Biochemist: The target is a truncated form of a putative cobalamin biosynthesis protein, CobU, from Lachnoclostridium. The site is a mostly helical surface with adjoining loops, and the binder is a nanobody, numbered sequentially rather than by an antibody scheme.

The target sequence is: MELVIGGRASGKLEYTMKVSGLAIDAVAESVIDETKQILNSLQDTIREWMKEDYSSLSDEEMITKYLGRLHGYIKKNPNCFIICDEVGLGVVPLEAIERSYREVVGRVLCELAKLSKKVHRVYYGIGAIIKDETNCTH

The starting nanobody is: QLQLVESGGGLVQAGGSLRLSCTASGSAPLMGWFRQGPGKEREFVAYILVSSGSTYYADSVKGRFTISRDNAKNTLYLQMNSLKSEDTAVYYCAAYGLEDKEMKEVWGKGTRVTVSS

In silico complex, binder last:
């Protein structure tokens, strides 16, 4: 699995299609589709999940639950790309749910990075590989 | 290679308790328990996130089962209380992480739990 992160509107999807050789028909938009090799907008996936869970689960329980769901997707798509906005830049939100959202997304990305053979960070349509386990030959 | 070995399965009466163990040869970011009942597909029981110790449970076992980990022994536990006949299954320890530069899902051989009425 490869992880693609960057700011909103940084060109992550276009970059991902270019490096993967996959077309738009391989893209699931924010909803897990086990038939699609690209999951775009994971931050929106998490936001939708939190609408149901925020009132009954702690941040830690939500993080663990969501990693379990993503593990199920990755199991069926071991070479998938997961694309997510980096959240948590700028002013700290006033609403508790928005602070929780930033924490949950950030923590999920940290754990997904551990599961990823490559991590790409995208700025203005230009990607940099910040983790690459495929180059370890020694 | 990461290897997982379960133990602690057996026959127990309804309302009883049982503790399962899973000894791991190494660590993985996400570990958990799954079970497969007679004629059923394998189903999720519990997860633990190794970095924080955070847990998540299937609704059917929440409040009755406790997943935990002994980091010093690389051992995952499942404490099962208030057992019911529907908890009868083969229980599998699972781990997910990188091994040999590839994403792998690793399973134990399973341990059988039988709950009698």

How is each candidate judged?

Structural biologist: Each is made from the best design so far, the incumbent, and compared with it. All the structures and effects on binding come from computation, not from measurement.

Biochemist: What happens with L98->F, in the nanobody's CDR3?

Structural biologist: It comes out behind in the prediction. Leucine rests against target L115 and E133, whereas the phenylalanine candidate cannot be placed reliably on the target. A rigid ring may be too bulky there, though that is an inference.

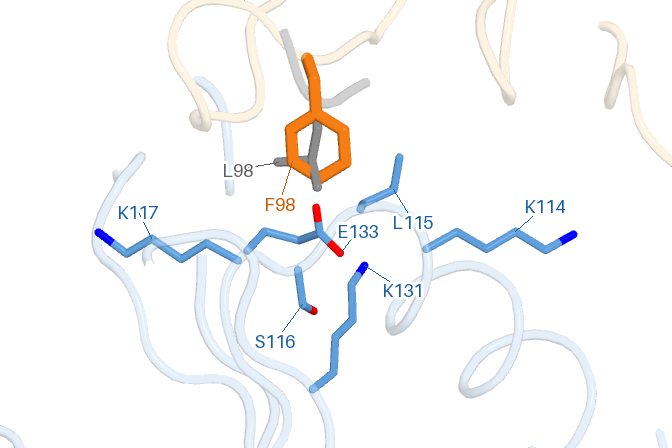
L98->F is shown near target L115 and E133, with the old side chain gray, the new one orange and target residues blue. Each close-up shows one of several predicted models, with close polar atoms joined by dashes; the text goes by what most predictions agree on, which may be fewer bonds.

Biochemist: And L30->Q, in CDR1?

Structural biologist: That mutation is predicted to be damaging. Leucine only grazes target L67, G68 and H71, yet with glutamine no dependable binding arrangement emerges. Such light contacts explain little; perhaps leucine also supports its own loop.

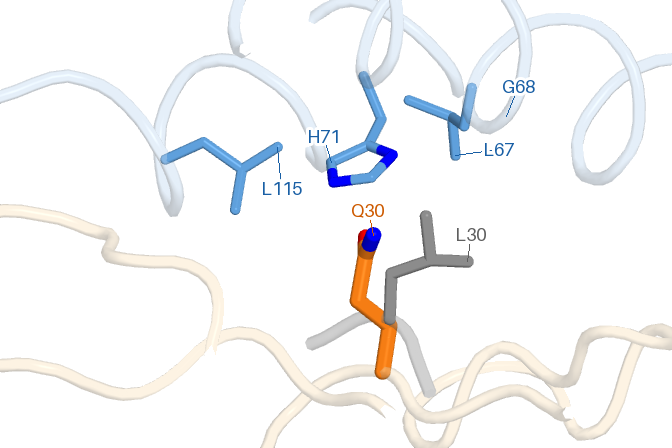
L30->Q is overlaid on the incumbent's pose beside target L67, G68 and H71.

Biochemist: How does M103->D fare in CDR3?

Structural biologist: The prediction puts it behind. Methionine lies against target I74 and L115, and the aspartate complex is uncertain. A short, charged side chain is probably a poor cover for that hydrophobic patch.

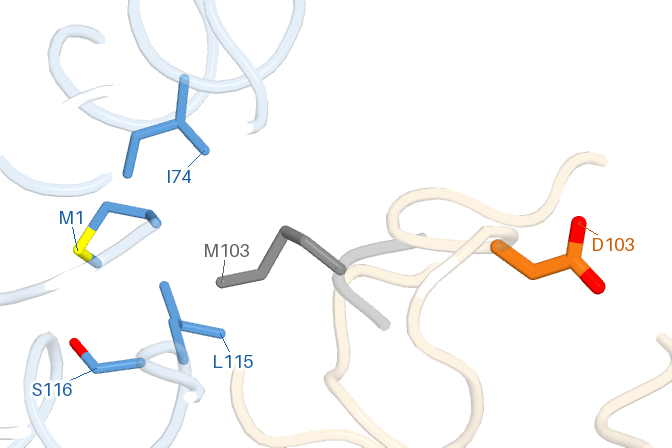
M103->D is overlaid on the incumbent's pose near target I74 and L115.

Biochemist: What about E105->L, further along that loop?

Structural biologist: It is predicted to be damaging. Glutamate touches target H71 and K75 and forms a salt bridge with the lysine. Leucine cannot pair with that charge, which may be why this candidate has no convincing placement.

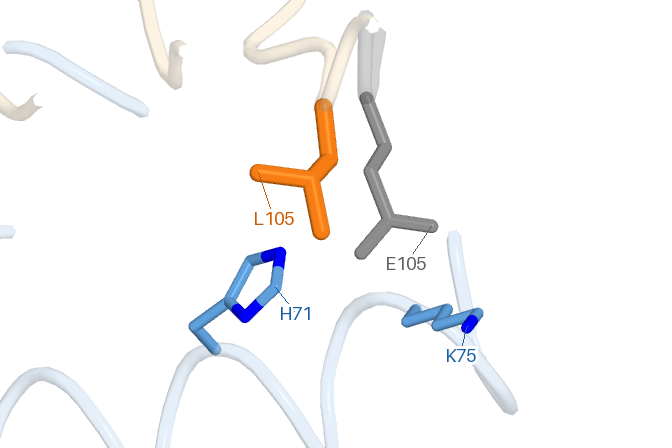
E105->L is superimposed on the incumbent's pose beside target H71 and K75.

Biochemist: And E105->T at the same position?

Structural biologist: This also comes out behind in the prediction, again without a reliable pose. Threonine is polar, but short and neutral. Together, the two mutations suggest that glutamate's reach and charge toward target K75 are what matter.

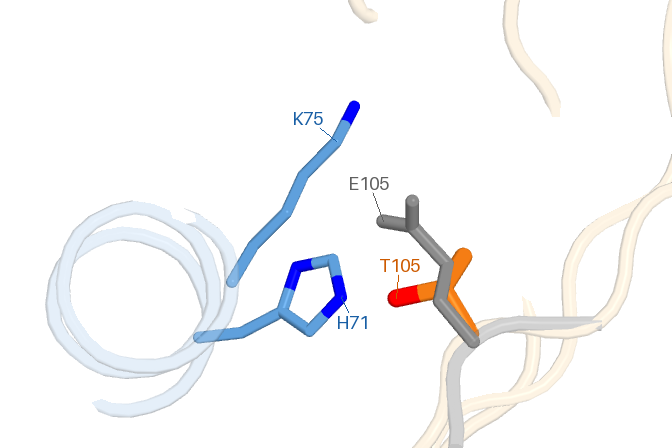
E105->T appears on the incumbent's pose with target H71 and K75.

Biochemist: What does L49->H do in CDR2?

Structural biologist: A damaging effect is predicted. Leucine fits against target L67 and E111, while the histidine candidate's position is unresolved. A flat, polar ring plausibly matches the hydrophobic target L67 less well.

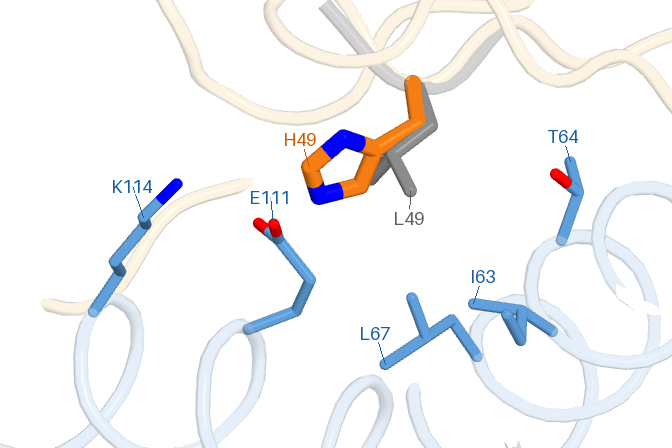
L49->H is overlaid on the incumbent's pose near target L67 and E111.

Biochemist: How about K101->D, in CDR3?

Structural biologist: It comes out behind in the prediction, so the start remains the incumbent. Lysine lies along target E133 and C136 and hydrogen bonds to the latter's backbone. Aspartate yields no trustworthy complex, possibly because its negative charge repels target E133.

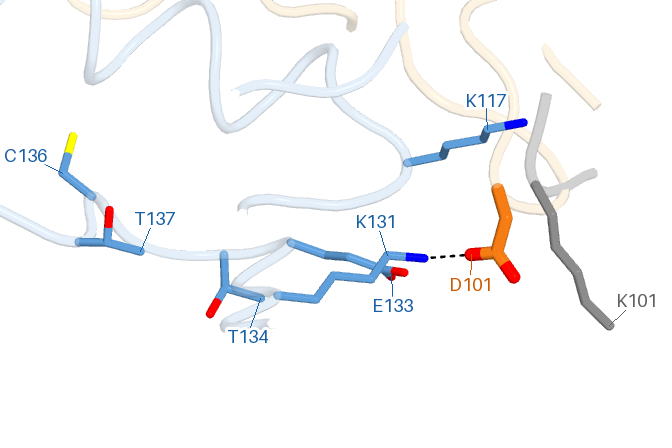
K101->D is shown with target K117, E133 and C136.

Biochemist: What follows from P29->Q, in CDR1?

Structural biologist: This candidate comes out far ahead in the prediction and becomes the incumbent. Proline simply rests on target L115. Glutamine keeps that contact, lies against target E111, and hydrogen bonds to target H71 and to both the side chain and backbone of E111. Its amide can donate and accept hydrogen bonds, which proline's ring cannot, and that likely explains the gain. Binder E105 loses its contact with target H71, apparently an affordable cost.

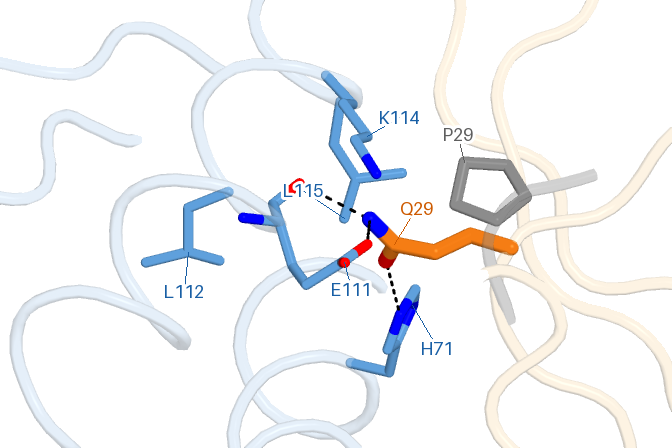
P29->Q is shown among target H71, E111 and L115.

Biochemist: With Q29 carried forward, what about Y47->A, at the start of CDR2?

Structural biologist: It is predicted to be severely damaging. Tyrosine lies over target G68, and with alanine the nanobody has no credible docking position. Glycine leaves an open spot on a helix that a broad ring can cover, and a methyl group probably falls short of it.

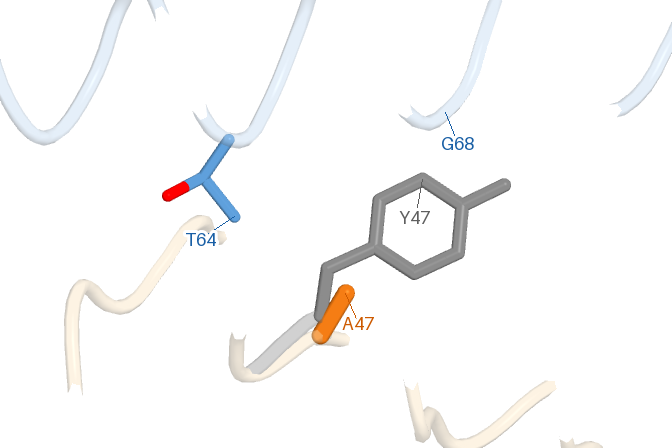
Y47->A is superimposed on the incumbent's pose beside target T64 and G68.

Biochemist: And T55->A, at the other end of CDR2?

Structural biologist: That is predicted to be tolerated, with no real gain, so the incumbent stays. Threonine and alanine both just skim target E61 and T64, suggesting that the hydroxyl adds little to the interface.

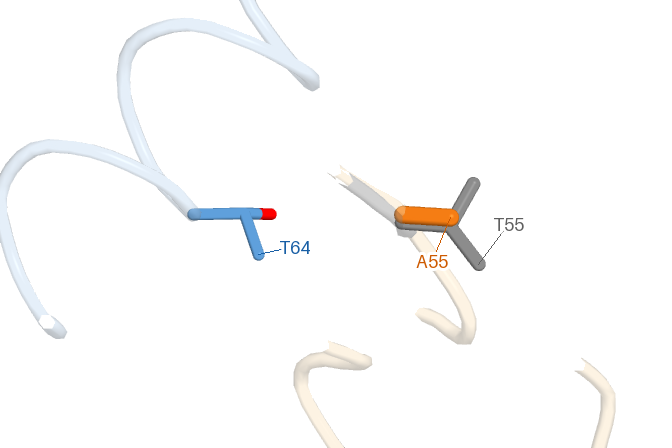
T55->A is shown next to target T64.

Biochemist: What if the mutation is T55->K?

Structural biologist: It comes out level in the prediction and is not kept. Lysine could in principle pair with target E61, but like threonine it makes only glancing contact with that residue and target T64.

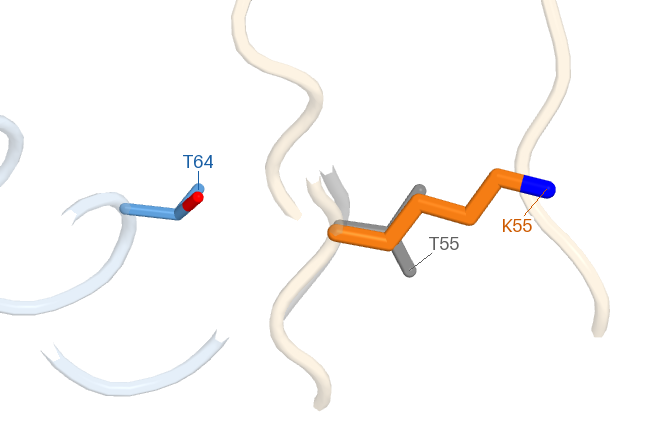
T55->K is drawn with target T64.

Biochemist: How does M103->Y do in CDR3?

Structural biologist: It is predicted to be strongly advantageous, and this candidate takes over as the incumbent. With Q29 present, methionine touches target H71, I74 and L115. Tyrosine sits against target H71, I74 and K75, giving up L115, and hydrogen bonds to the side chain and backbone of H71. It seems to combine hydrophobic cover with a polar anchor, whereas aspartate offers polarity without the cover.

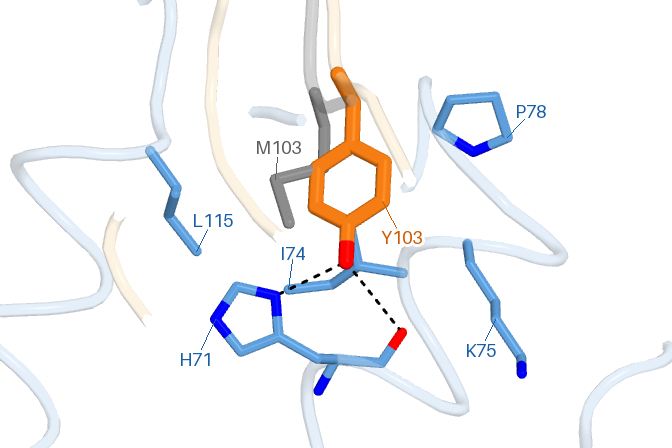
M103->Y is shown with target H71, I74, K75 and L115.

Biochemist: With Q29 and Y103 in place, what does the neighbouring K104->R do?

Structural biologist: The prediction has it about even, and lysine stays. Neither side chain holds a lasting contact with the target. Elsewhere, binder Y56 gains a hydrogen bond to target K65, without an evident benefit.

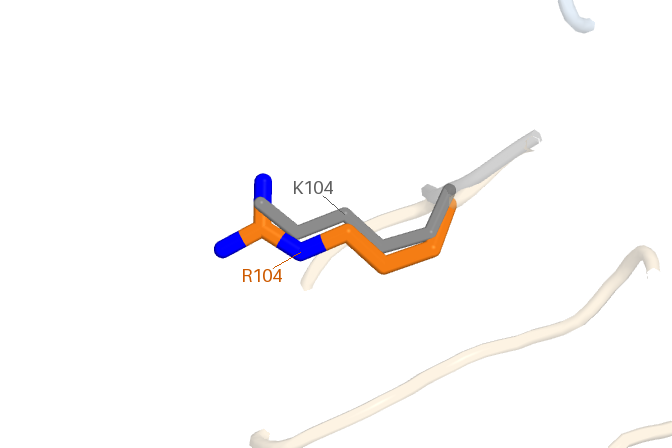
K104->R is shown with no target residue near enough to draw.

Biochemist: What about S52->N, within CDR2?

Structural biologist: It is predicted to be tolerated, but does not displace the incumbent. Serine brushes target E60 and R107, while asparagine hydrogen bonds to E60. That glutamate already has a partner in binder S54, and the new bond may do little more than replace one to water.

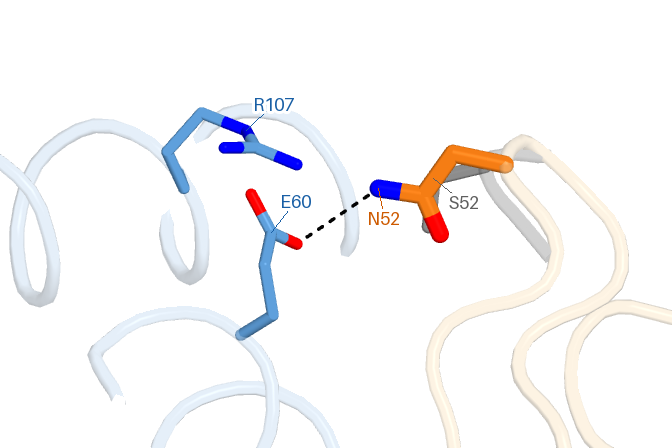
S52->N is shown near target E60 and R107.

Biochemist: And K101->N, back in CDR3?

Structural biologist: This candidate comes out level in the prediction and is not carried forward. In the incumbent, lysine lies against target E133 and hydrogen bonds to its backbone. Asparagine loses that bond but touches target K117 and E133. A positive charge thus seems dispensable, and aspartate's trouble may be its negative charge, although the two mutations are made in different incumbents.

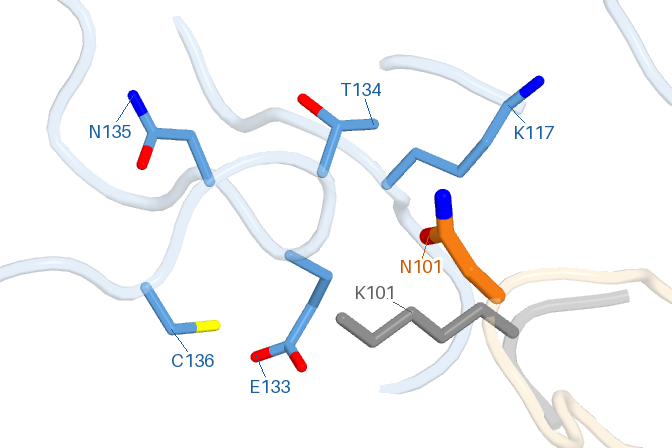
K101->N is drawn beside target K117, E133 and C136.

Biochemist: How does T55->Q compare, in CDR2?

Structural biologist: It is predicted to be tolerated, leaving the incumbent unchanged. Glutamine adds a faint touch of target E60 to threonine's marginal contacts with target E61 and T64, and binder K101 no longer rests against target E133. As with alanine and lysine, this position appears indifferent to the swap.

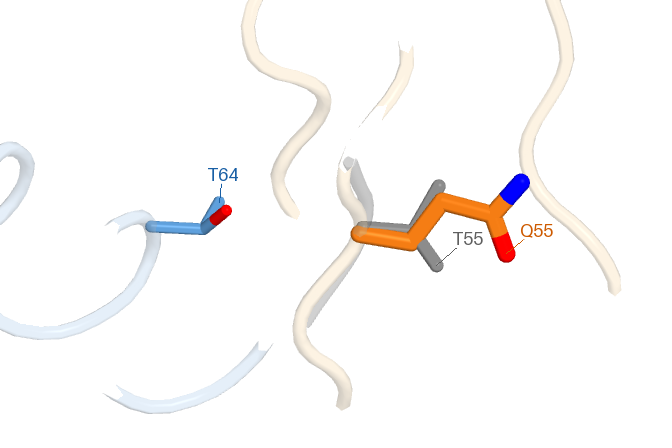
T55->Q is shown alongside target T64.

Biochemist: Which design is best overall?

Structural biologist: The one carrying P29->Q and M103->Y. It comes out far ahead of the start in the prediction, and its interface is modelled with confidence.

Its sequence is: QLQLVESGGGLVQAGGSLRLSCTASGSAQLMGWFRQGPGKEREFVAYILVSSGSTYYADSVKGRFTISRDNAKNTLYLQMNSLKSEDTAVYYCAAYGLEDKEYKEVWGKGTRVTVSS

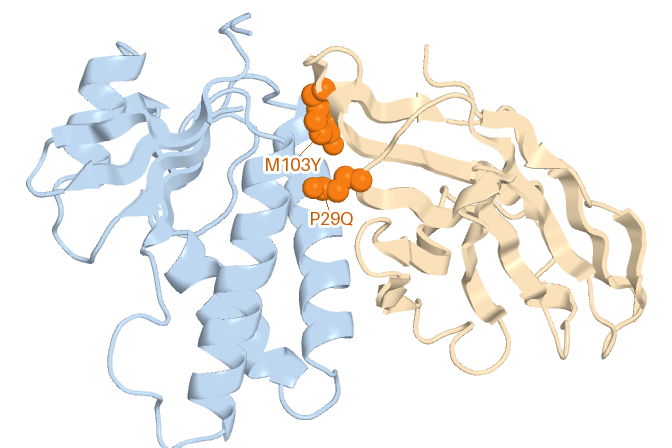
The whole final complex has the target in pale blue and the binder in pale orange, with the side chains from P29->Q and M103->Y as orange spheres.

Biochemist: So what does this target want from a binder?

Structural biologist: The predictions favor side chains that both fit against the helical surface and hydrogen bond to it, especially around target H71. Binder Q29 does this at target H71 and E111, and binder Y103 bonds to H71 while covering target I74 and K75.

They also favor a large ring at binder position 47 over target G68, leucines at binder positions 30, 49 and 98 against target H71, L67 and L115 respectively, and glutamate at binder position 105 opposite target K75. Binder S51, S54 and K62 make polar links to target E111, E60 and E61, and binder Y56 and Y96 add aromatic contacts, but no mutation probes their importance.

The predictions argue against acidic residues at binder positions 101 and 103, polar replacements for L30 and L49, a bulky ring at 98, shrinking Y47 and removing the charge of E105. The mutations tried at binder positions 52, 55 and 104, like asparagine at 101, change little, so an extra hydrogen bond at the rim does not by itself improve predicted binding.